Engineer: The target is an AMIN-like domain-containing protein, with this sequence: MARKRTAWATAALVGITLTAAAVPAQATAPTTTRTTACPTGWGSLARTGGAGTTEPLTNVRAGRHACYDRLVIDVPGAGKGVGYRVGYVDRLHQDGSGRPVPVAGKAVLEIRVMAPAYDPETGAPVYPGRAGRPLPGVDLTGYRTFRDARFVGSFEGESQFGLGLRARLPFRVTQTADRVVVDVAHNWTGSR

The starting minibinder is: MLRRYAEELLRAIEEGKAEEVETRGRRYYRLRVEDGYMVLEIRTRRVSFLSDDGYFKTLFRLR

Structure prediction before any mutation:
């Protein structure tokens, strides 16, 4: 009996020749999920939460979304609840040295994560950022709200970043497993 | 090499040549060295190095 497995067959591509086997599914989902209103009510006052960790932060990434621009700070192994302080400042200063760190934009959000960007045993850098420079691997071209993003430094178990914005805008901070996420809304009204 | 920098910091403090800076309500003496800053937190007496790339390393605490 020439059986093609149907079911298990799952894998029957042997189909050699034809078959229902592995029709390429259109993996492309329509991603146009537009709403006429975005979330509101985040406010722009400073946010704090979580607890310090000795697990190093290793990366910072950015992404554009329909209602906000997002910055993600990865702290592998730290779990949920990595400590943070995020708030608007007039000027950024590097902890330890006191040096000012210029960040472009009409408003500047200081983002502190209570995790080192270095190995706490050896002091060796873990995050590849350099003080005062743009975040490595992050391209803000086309972002509606983010204008500049810089590493400030990592001092006494905390790491500082500066996020330059087009204006003082509502933001939120969310902690998920091994991450701190900062979303900055595109506007105050929730319109697109 | 970091030991030499720490000795330079302590000497500069004794001679009144180290700068005092404040971060988050904590006060530090600092001294510029070749590749960064040596700092002493005044209250805890912790001596540390902050590299020019922005990375911190605690070395020891004064008695």
């Amino acid at each position: 009996m020439a059986r093609k497995r149907t079911a298990w067959a799952t894998a029957a591509l042997v189909g050699i020749t034809l078959t229902a086997a592995a029709v390429p599914a259109q993996a492309t989902a329509p991603t146009t999920t537009r709403t006429t209103a975005c979330p509101t009510g985040w406010g722009s006052l400073a946010r704090t939460g979580g607890a310090g960790t000795t697990e190093p932060l290793t990366n910072v990434r950015a992404g554009r979304h329909a209602c906000y621009d997002r910055l993600v700070i990865d702290v592998p192994g730290a779990g949920k609840g990595v400590g943070y302080r995020v708030g608007y400042v007039d000027r950024l200063h590097q902890d330890g040295s006191g040096r000012p760190v210029p960040v472009a934009g009409k408003a500047v959000l200081e983002i502190r994560v209570m995790a080192p960007a270095y190995d706490p045993e050896t002091g060796a850098p873990v995050y590849p950022g350099r003080a005062g420079r743009p975040l490595p691997g992050v391209d803000l071209t086309g972002y509606r709200t983010f204008r500049d993003a810089r590493f400030v430094g990592s001092f006494e178990g905390e790491s500082q970043f500066g996020l330059g914005l087009r204006a003082r805008l509502p933001f939120r901070v969310t902690q998920t497993a091994d991450r701190v996420v900062v979303d900055v809304a595109h506007n105050w009204t929730g319109s697109r | 090499m970091l030991r030499r920098y720490a000795e330079e910091l302590l000497r500069a403090i004794e001679e009144g040549k180290a700068e005092e800076v404040e971060t988050r309500g904590r006060r530090y003496y600092r001294l510029r060295v070749e590749d960064g800053y040596m700092v002493l937190e005044i209250r805890t007496r912790r001596v540390s190095f902050l590299s020019d790339d922005g990375y911190f390393k605690t070395l020891f605490r004064l008695r």

Analyst: All the structures and binding changes here are computed predictions, not experimental observations.

Engineer: Binder T23, in the first strand, rests against target D95 and hydrogen-bonds to the backbone of G96. Does the T23R mutant outperform the starting design?

Analyst: No, it is predicted to underperform. The mutant has no reliable placement on the target, so its contacts are unknown. Arginine may be too long for a spot where threonine sits close to the target's backbone.

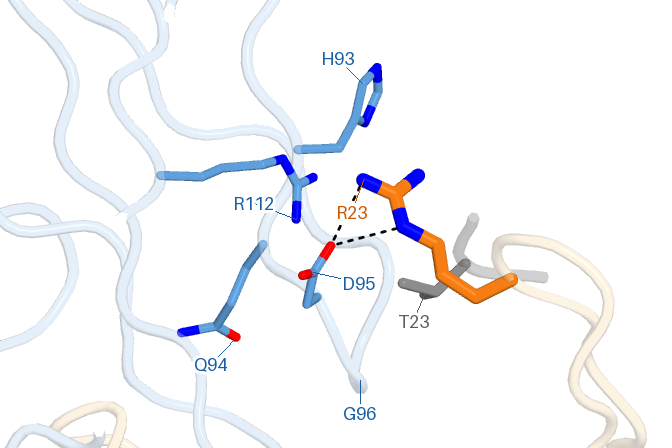
T23R, with the old side chain in gray, the new one in orange, and target residues including D95, G96 and R112 in blue. Here and below, any dashes link polar atoms that lie close in one sampled model; only those that persist from model to model count as bonds in the text.

Engineer: What is the net effect of T23K, replacing that same threonine beside target D95 and G96?

Analyst: A large predicted loss in binding, again with an uncertain pose. A positive charge looks attractive next to D95, but both results suggest that threonine's compact shape and hydrogen bond matter more.

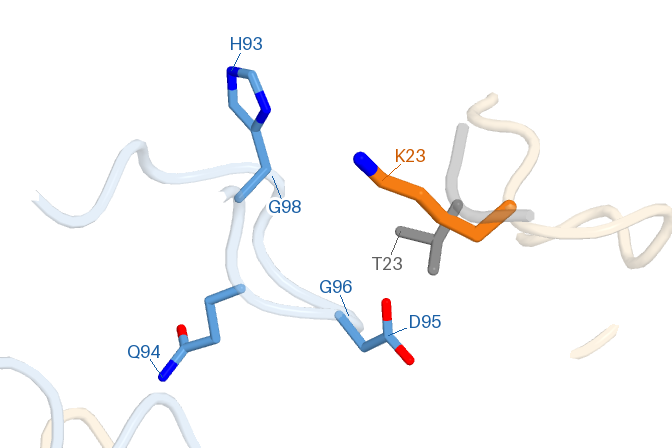
T23K, shown with target Q94, D95 and G96.

Engineer: Binder Y28, in the second strand, lies against target F155 and E156 and hydrogen-bonds to the latter. Would Y28M be worth keeping?

Analyst: No, predicted binding declines. Methionine still touches F155 and reaches target G96, but loses both interactions with E156. Tyrosine probably suits this spot because it offers a ring to one neighbor and a hydroxyl to the other.

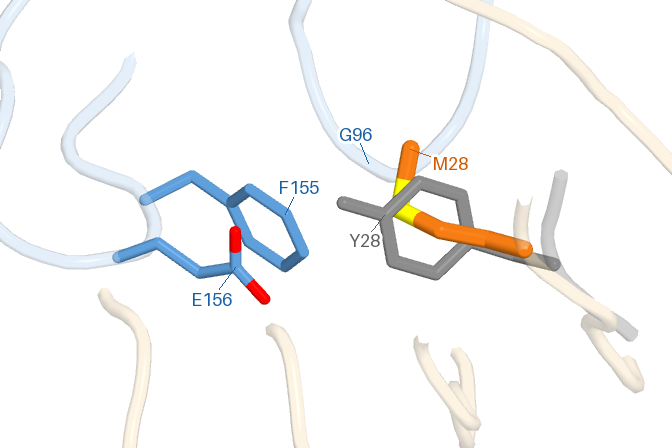
Y28M, shown with target G96, F155 and E156.

Engineer: Binder L50, in the fourth strand, contacts target G96, S97 and F155. Does L50K beat the starting design?

Analyst: No, it is predicted to do far worse, and no dependable bound arrangement emerges. The likely cost is putting a charge against the nonpolar ring of F155, where it would have to shed water.

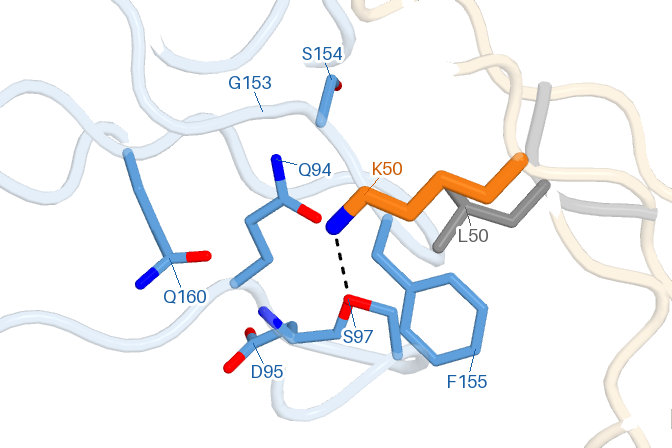
L50K, shown with target Q94, S97 and F155.

Engineer: Binder F56, in the fifth strand, touches target Y118, F155 and E156, and its backbone hydrogen-bonds to that of S154. What does F56R do overall?

Analyst: It gives a net loss in modelled binding. The pose is too uncertain to say whether arginine reaches E156. Presumably a flexible, charged chain is a poor substitute for a ring between aromatic neighbors.

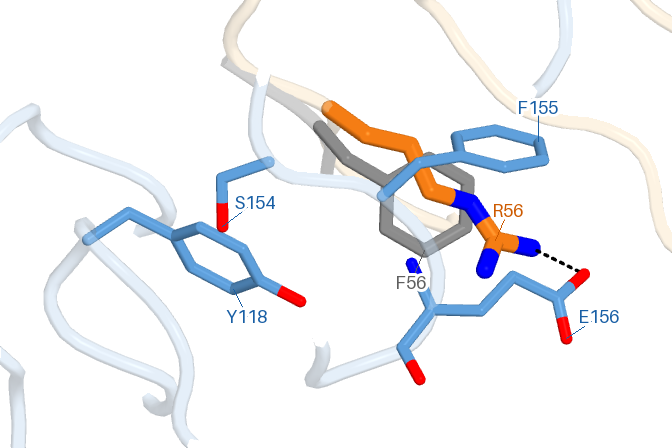
F56R, shown with target Y118, S154, F155 and E156.

Engineer: Binder Y37, in the third strand, leans on target S97 and R99. Is Y37L worth adopting?

Analyst: No, binding is expected to decline. Leucine keeps the S97 contact but loses R99, which suggests that the longer aromatic side chain covers this target loop better.

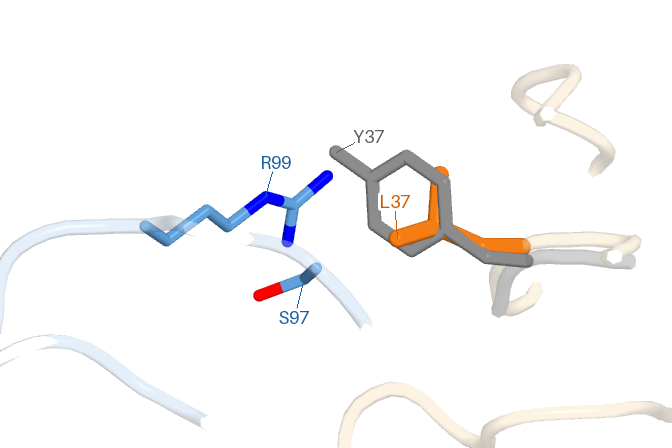
Y37L, shown with target S97 and R99.

Engineer: Binder D53, in a loop, forms a salt bridge with target R130 and a backbone-to-backbone hydrogen bond with A131. Does D53Y outperform the starting design?

Analyst: No, its predicted binding falls far short, and the binder cannot be placed with confidence. Tyrosine removes the negative charge and adds bulk, either of which could disturb the loop's fit.

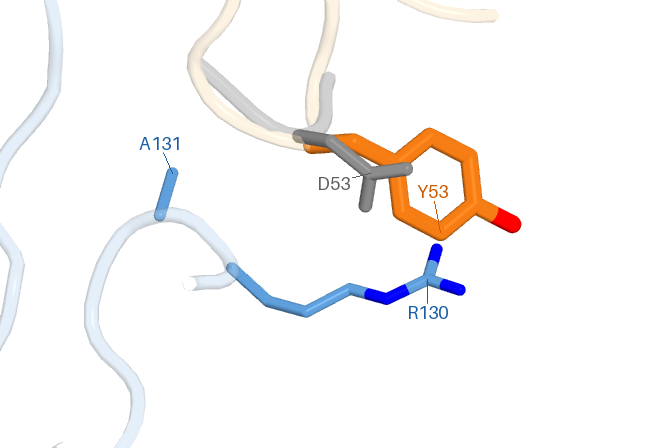
D53Y, shown with target R130 and A131.

Engineer: Binder R30, in the second strand, touches target S97 and hydrogen-bonds to its backbone. What is the net effect of R30L?

Analyst: A large predicted gain, so this mutant becomes the incumbent, the design that further mutations build on. Leucine touches S97 without the hydrogen bond. Elsewhere, binder R24 gains a hydrogen bond to the backbone of target E156, and binder L50 loses contact with S97. Removing a flexible positive side chain near the loop bearing target R99 may help, but the contacts do not explain so large a gain.

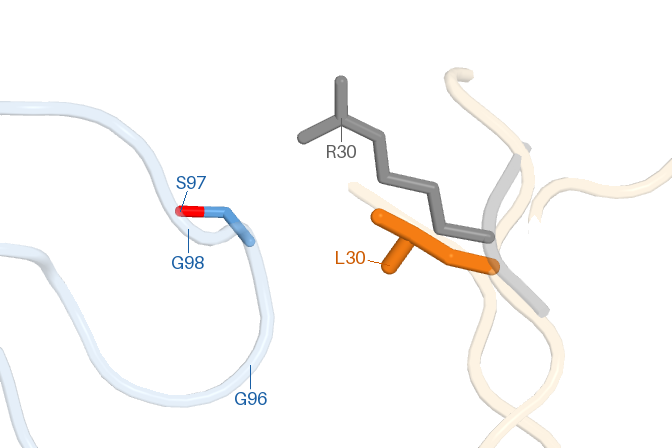
R30L, shown with target G96, S97 and G98.

Engineer: In the incumbent, binder D53 still pairs with target R130 and the backbone of A131. Would D53R be worth keeping?

Analyst: No, computed binding declines sharply. Arginine lies against target P125 and R130, bringing two positive charges together, and the binder shifts. Binder T23 loses its hold on target D95, G96 and F155 and meets H93 instead. Repulsion probably adds to the cost of losing aspartate's fit.

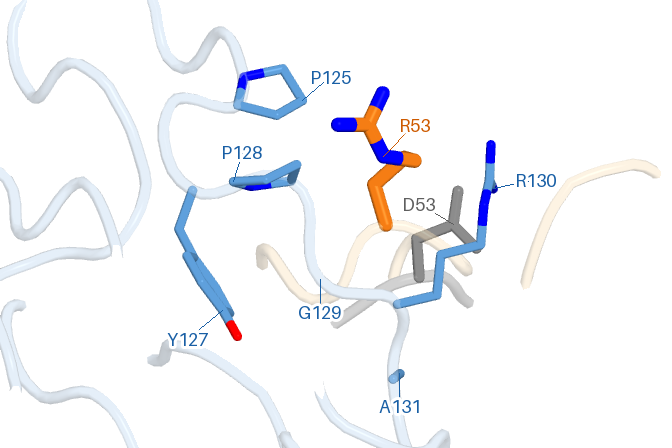
D53R, shown with target P125, R130 and A131.

Engineer: Binder R24, in a loop, forms salt bridges with target D95 and E158 and hydrogen-bonds to the backbones of F155 and E156, close to the positive R112. Does R24K outperform the incumbent?

Analyst: No, it is predicted to underperform by a wide margin. Lysine holds only E158, and binder T23 loses its hydrogen bond to target G96 and its contact with F155. Arginine's broad, branched tip can engage several partners at once, which lysine apparently cannot do here.

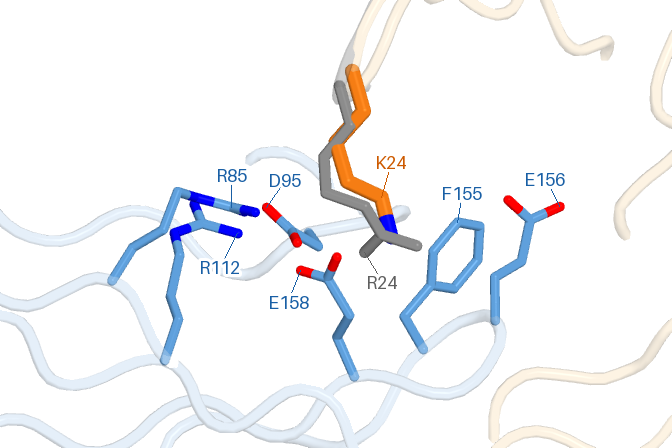
R24K, shown with target D95, R112, E156 and E158.

Engineer: What is the net effect of D53E, at the binder aspartate that holds target R130 and A131?

Analyst: A large loss in predicted binding, with no trustworthy pose. Glutamate keeps the charge and is just one carbon longer. Since tyrosine and arginine also fare badly, the position seems to need aspartate's particular geometry, and charge alone is not enough.

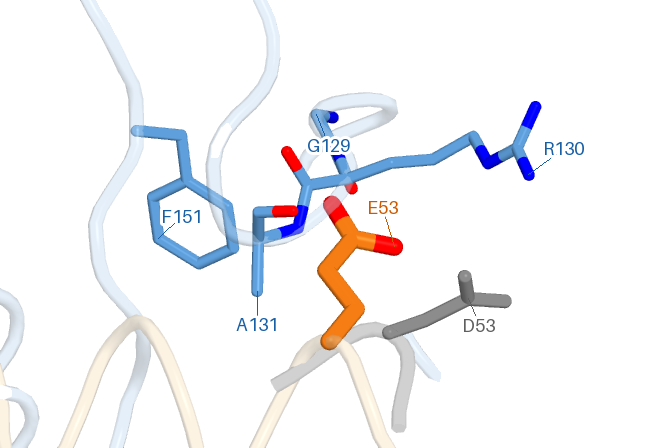
D53E laid onto the earlier design's pose, with target G129, R130, A131 and F151.

Engineer: Binder F56 sits against target Y118, F155 and E156, with its backbone paired to S154. Is F56V worth adopting?

Analyst: No, modelled binding declines. Valine keeps Y118, F155 and the backbone bond but loses E156. Binder T23 and R24 each lose a hydrogen bond to the target's backbone, although binder E19 gains a salt bridge with target R99. Together with F56R, this suggests that a large aromatic side chain fills the site better.

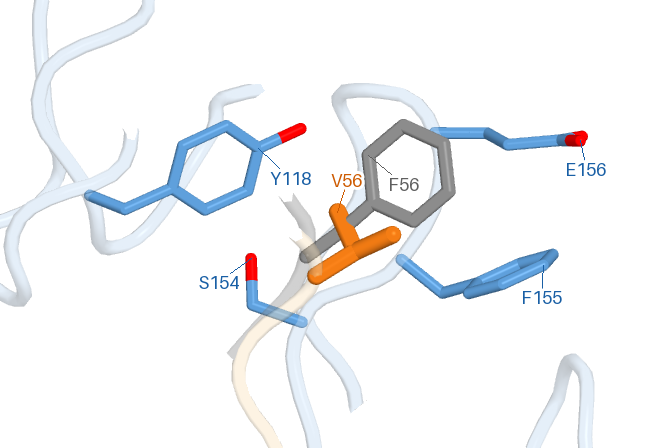
F56V, shown with target Y118, S154, F155 and E156.

Engineer: Binder L50 now touches target G96 and F155. Does L50Y beat the incumbent?

Analyst: No, predicted performance is on par, so leucine stays. Tyrosine contacts target F155 and Q94 and hydrogen-bonds to Q94. However, binder F56 loses its backbone bond to target S154, and binder L30 loses target S97, so the changes may cancel. Unlike lysine, an uncharged ring seems acceptable here.

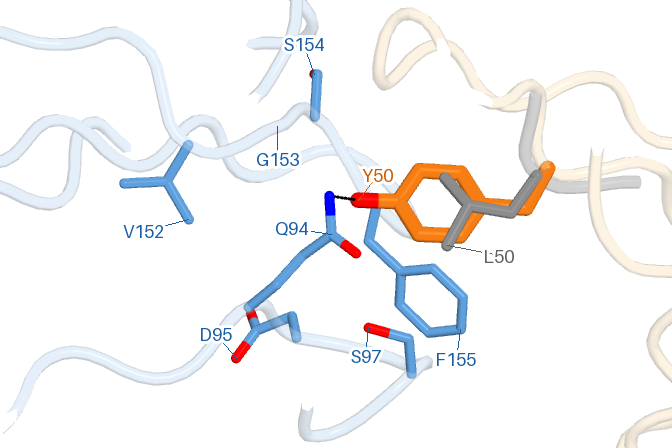
L50Y, shown with target Q94, S97, S154 and F155.

Engineer: Binder V39, in the third strand, touches target F155. What does V39F do overall?

Analyst: It gives a net gain in predicted binding and joins R30L in the incumbent. Phenylalanine contacts both F155 and target G96, and binder T23 now also rests against G96. Binder L50 trades G96 for target Q94, while binder L30 leaves target S97. The larger ring probably fills space between F155 and the glycine-bearing loop.

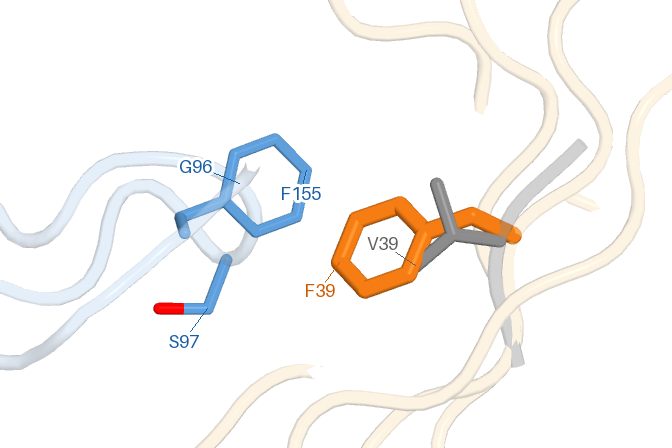
V39F, shown with target G96, S97 and F155.

Engineer: Binder R26, in the second strand, forms a salt bridge with target E156. Would R26E be worth keeping?

Analyst: Not especially; computed binding barely changes, and arginine stays. Glutamate makes no lasting contact with the target, while binder R24 settles against E156. The bridge may be dispensable because binder R46 also pairs with E156.

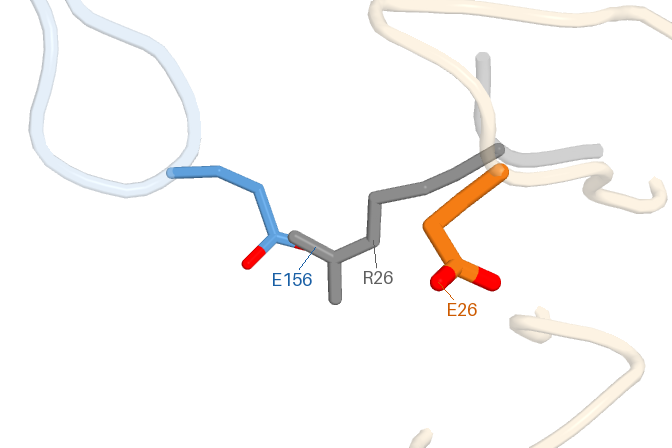
R26E, shown with target E156.

Engineer: Binder Y55, in the fifth strand, nestles among target A117, P125, G129 and F151 and hydrogen-bonds to the backbones of Y127 and G129. Does Y55F outperform the incumbent?

Analyst: No, the two are predicted to be about level, so tyrosine stays. Phenylalanine keeps A117, P125 and F151 but gives up the hydrogen bonds and the G129 contact. The ring probably does most of the work, as a hydroxyl's bonds to the target may only replace those it would make with water.

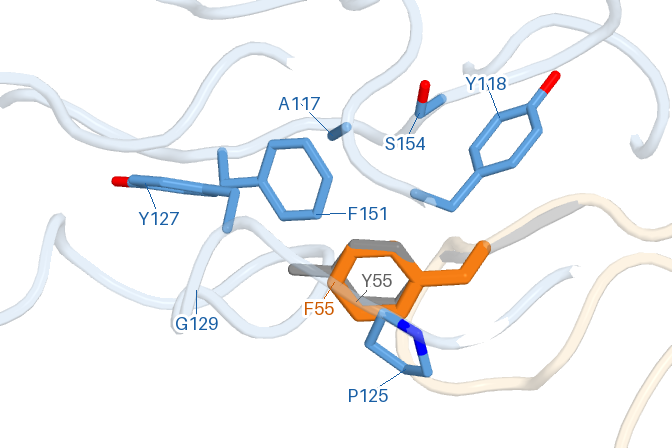
Y55F, shown with target A117, P125, Y127, G129 and F151.

Engineer: With V39F in place, binder R24 still bridges target D95 and E158 and bonds to the backbones of F155 and E156. What is the net effect of R24K now?

Analyst: A predicted loss, though less severe than before. Lysine keeps the E158 salt bridge and stays near target R112, but loses D95 and the backbone bonds. Binder T23 also lets go of target G96. Both R24K mutants suggest that arginine helps hold its neighbor in place.

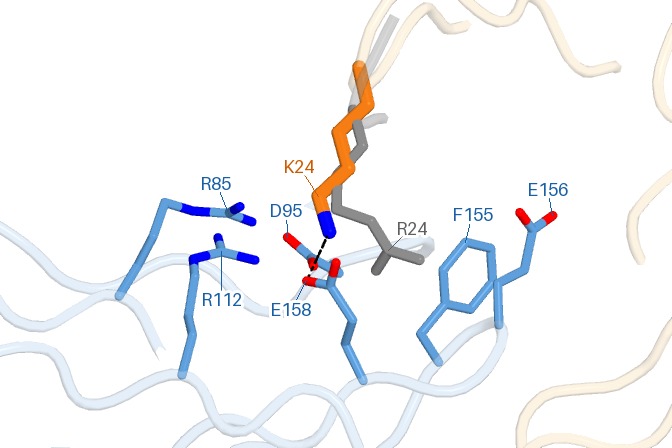
R24K in the design carrying V39F, shown with target D95, R112, E156 and E158.

Engineer: Which design comes out best overall?

Analyst: The one carrying R30L and V39F. It is predicted to bind far better than the starting design, and its interface is modelled with confidence. Its sequence is: MLRRYAEELLRAIEEGKAEEVETRGRRYYLLRVEDGYMFLEIRTRRVSFLSDDGYFKTLFRLR

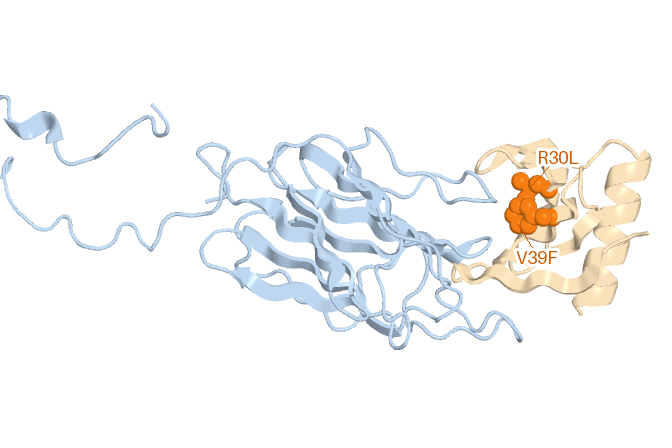
The whole final complex, with the target in pale blue, the binder in pale orange, and the R30L and V39F side chains as orange spheres.

Engineer: What does this target want from a binder?

Analyst: The predictions favor aromatic and nonpolar side chains around target F155: tyrosine at binder position 28, phenylalanine at 39 and 56, and leucine or tyrosine at 50. Position 55 offers a ring to target A117, P125 and F151, with the hydroxyl optional, while the backbones of binder G54 and F56 pair with target S154. Near target S97, tyrosine is preferred to leucine at binder position 37, and leucine is strongly preferred to arginine at 30, although that leucine has no steady target contact in the final design.

The favored polar residues are specific: binder T23 against target D95 and G96, binder R24 between target D95 and E158, and binder D53 against target R130. The salt bridge from binder R26 appears expendable. On the binder, the predictions argue against long positive side chains at 23, 50 and 56, against trading the rings at 28, 37 and 56 for smaller nonpolar groups, and against replacing R24 or D53, even with a residue of the same charge.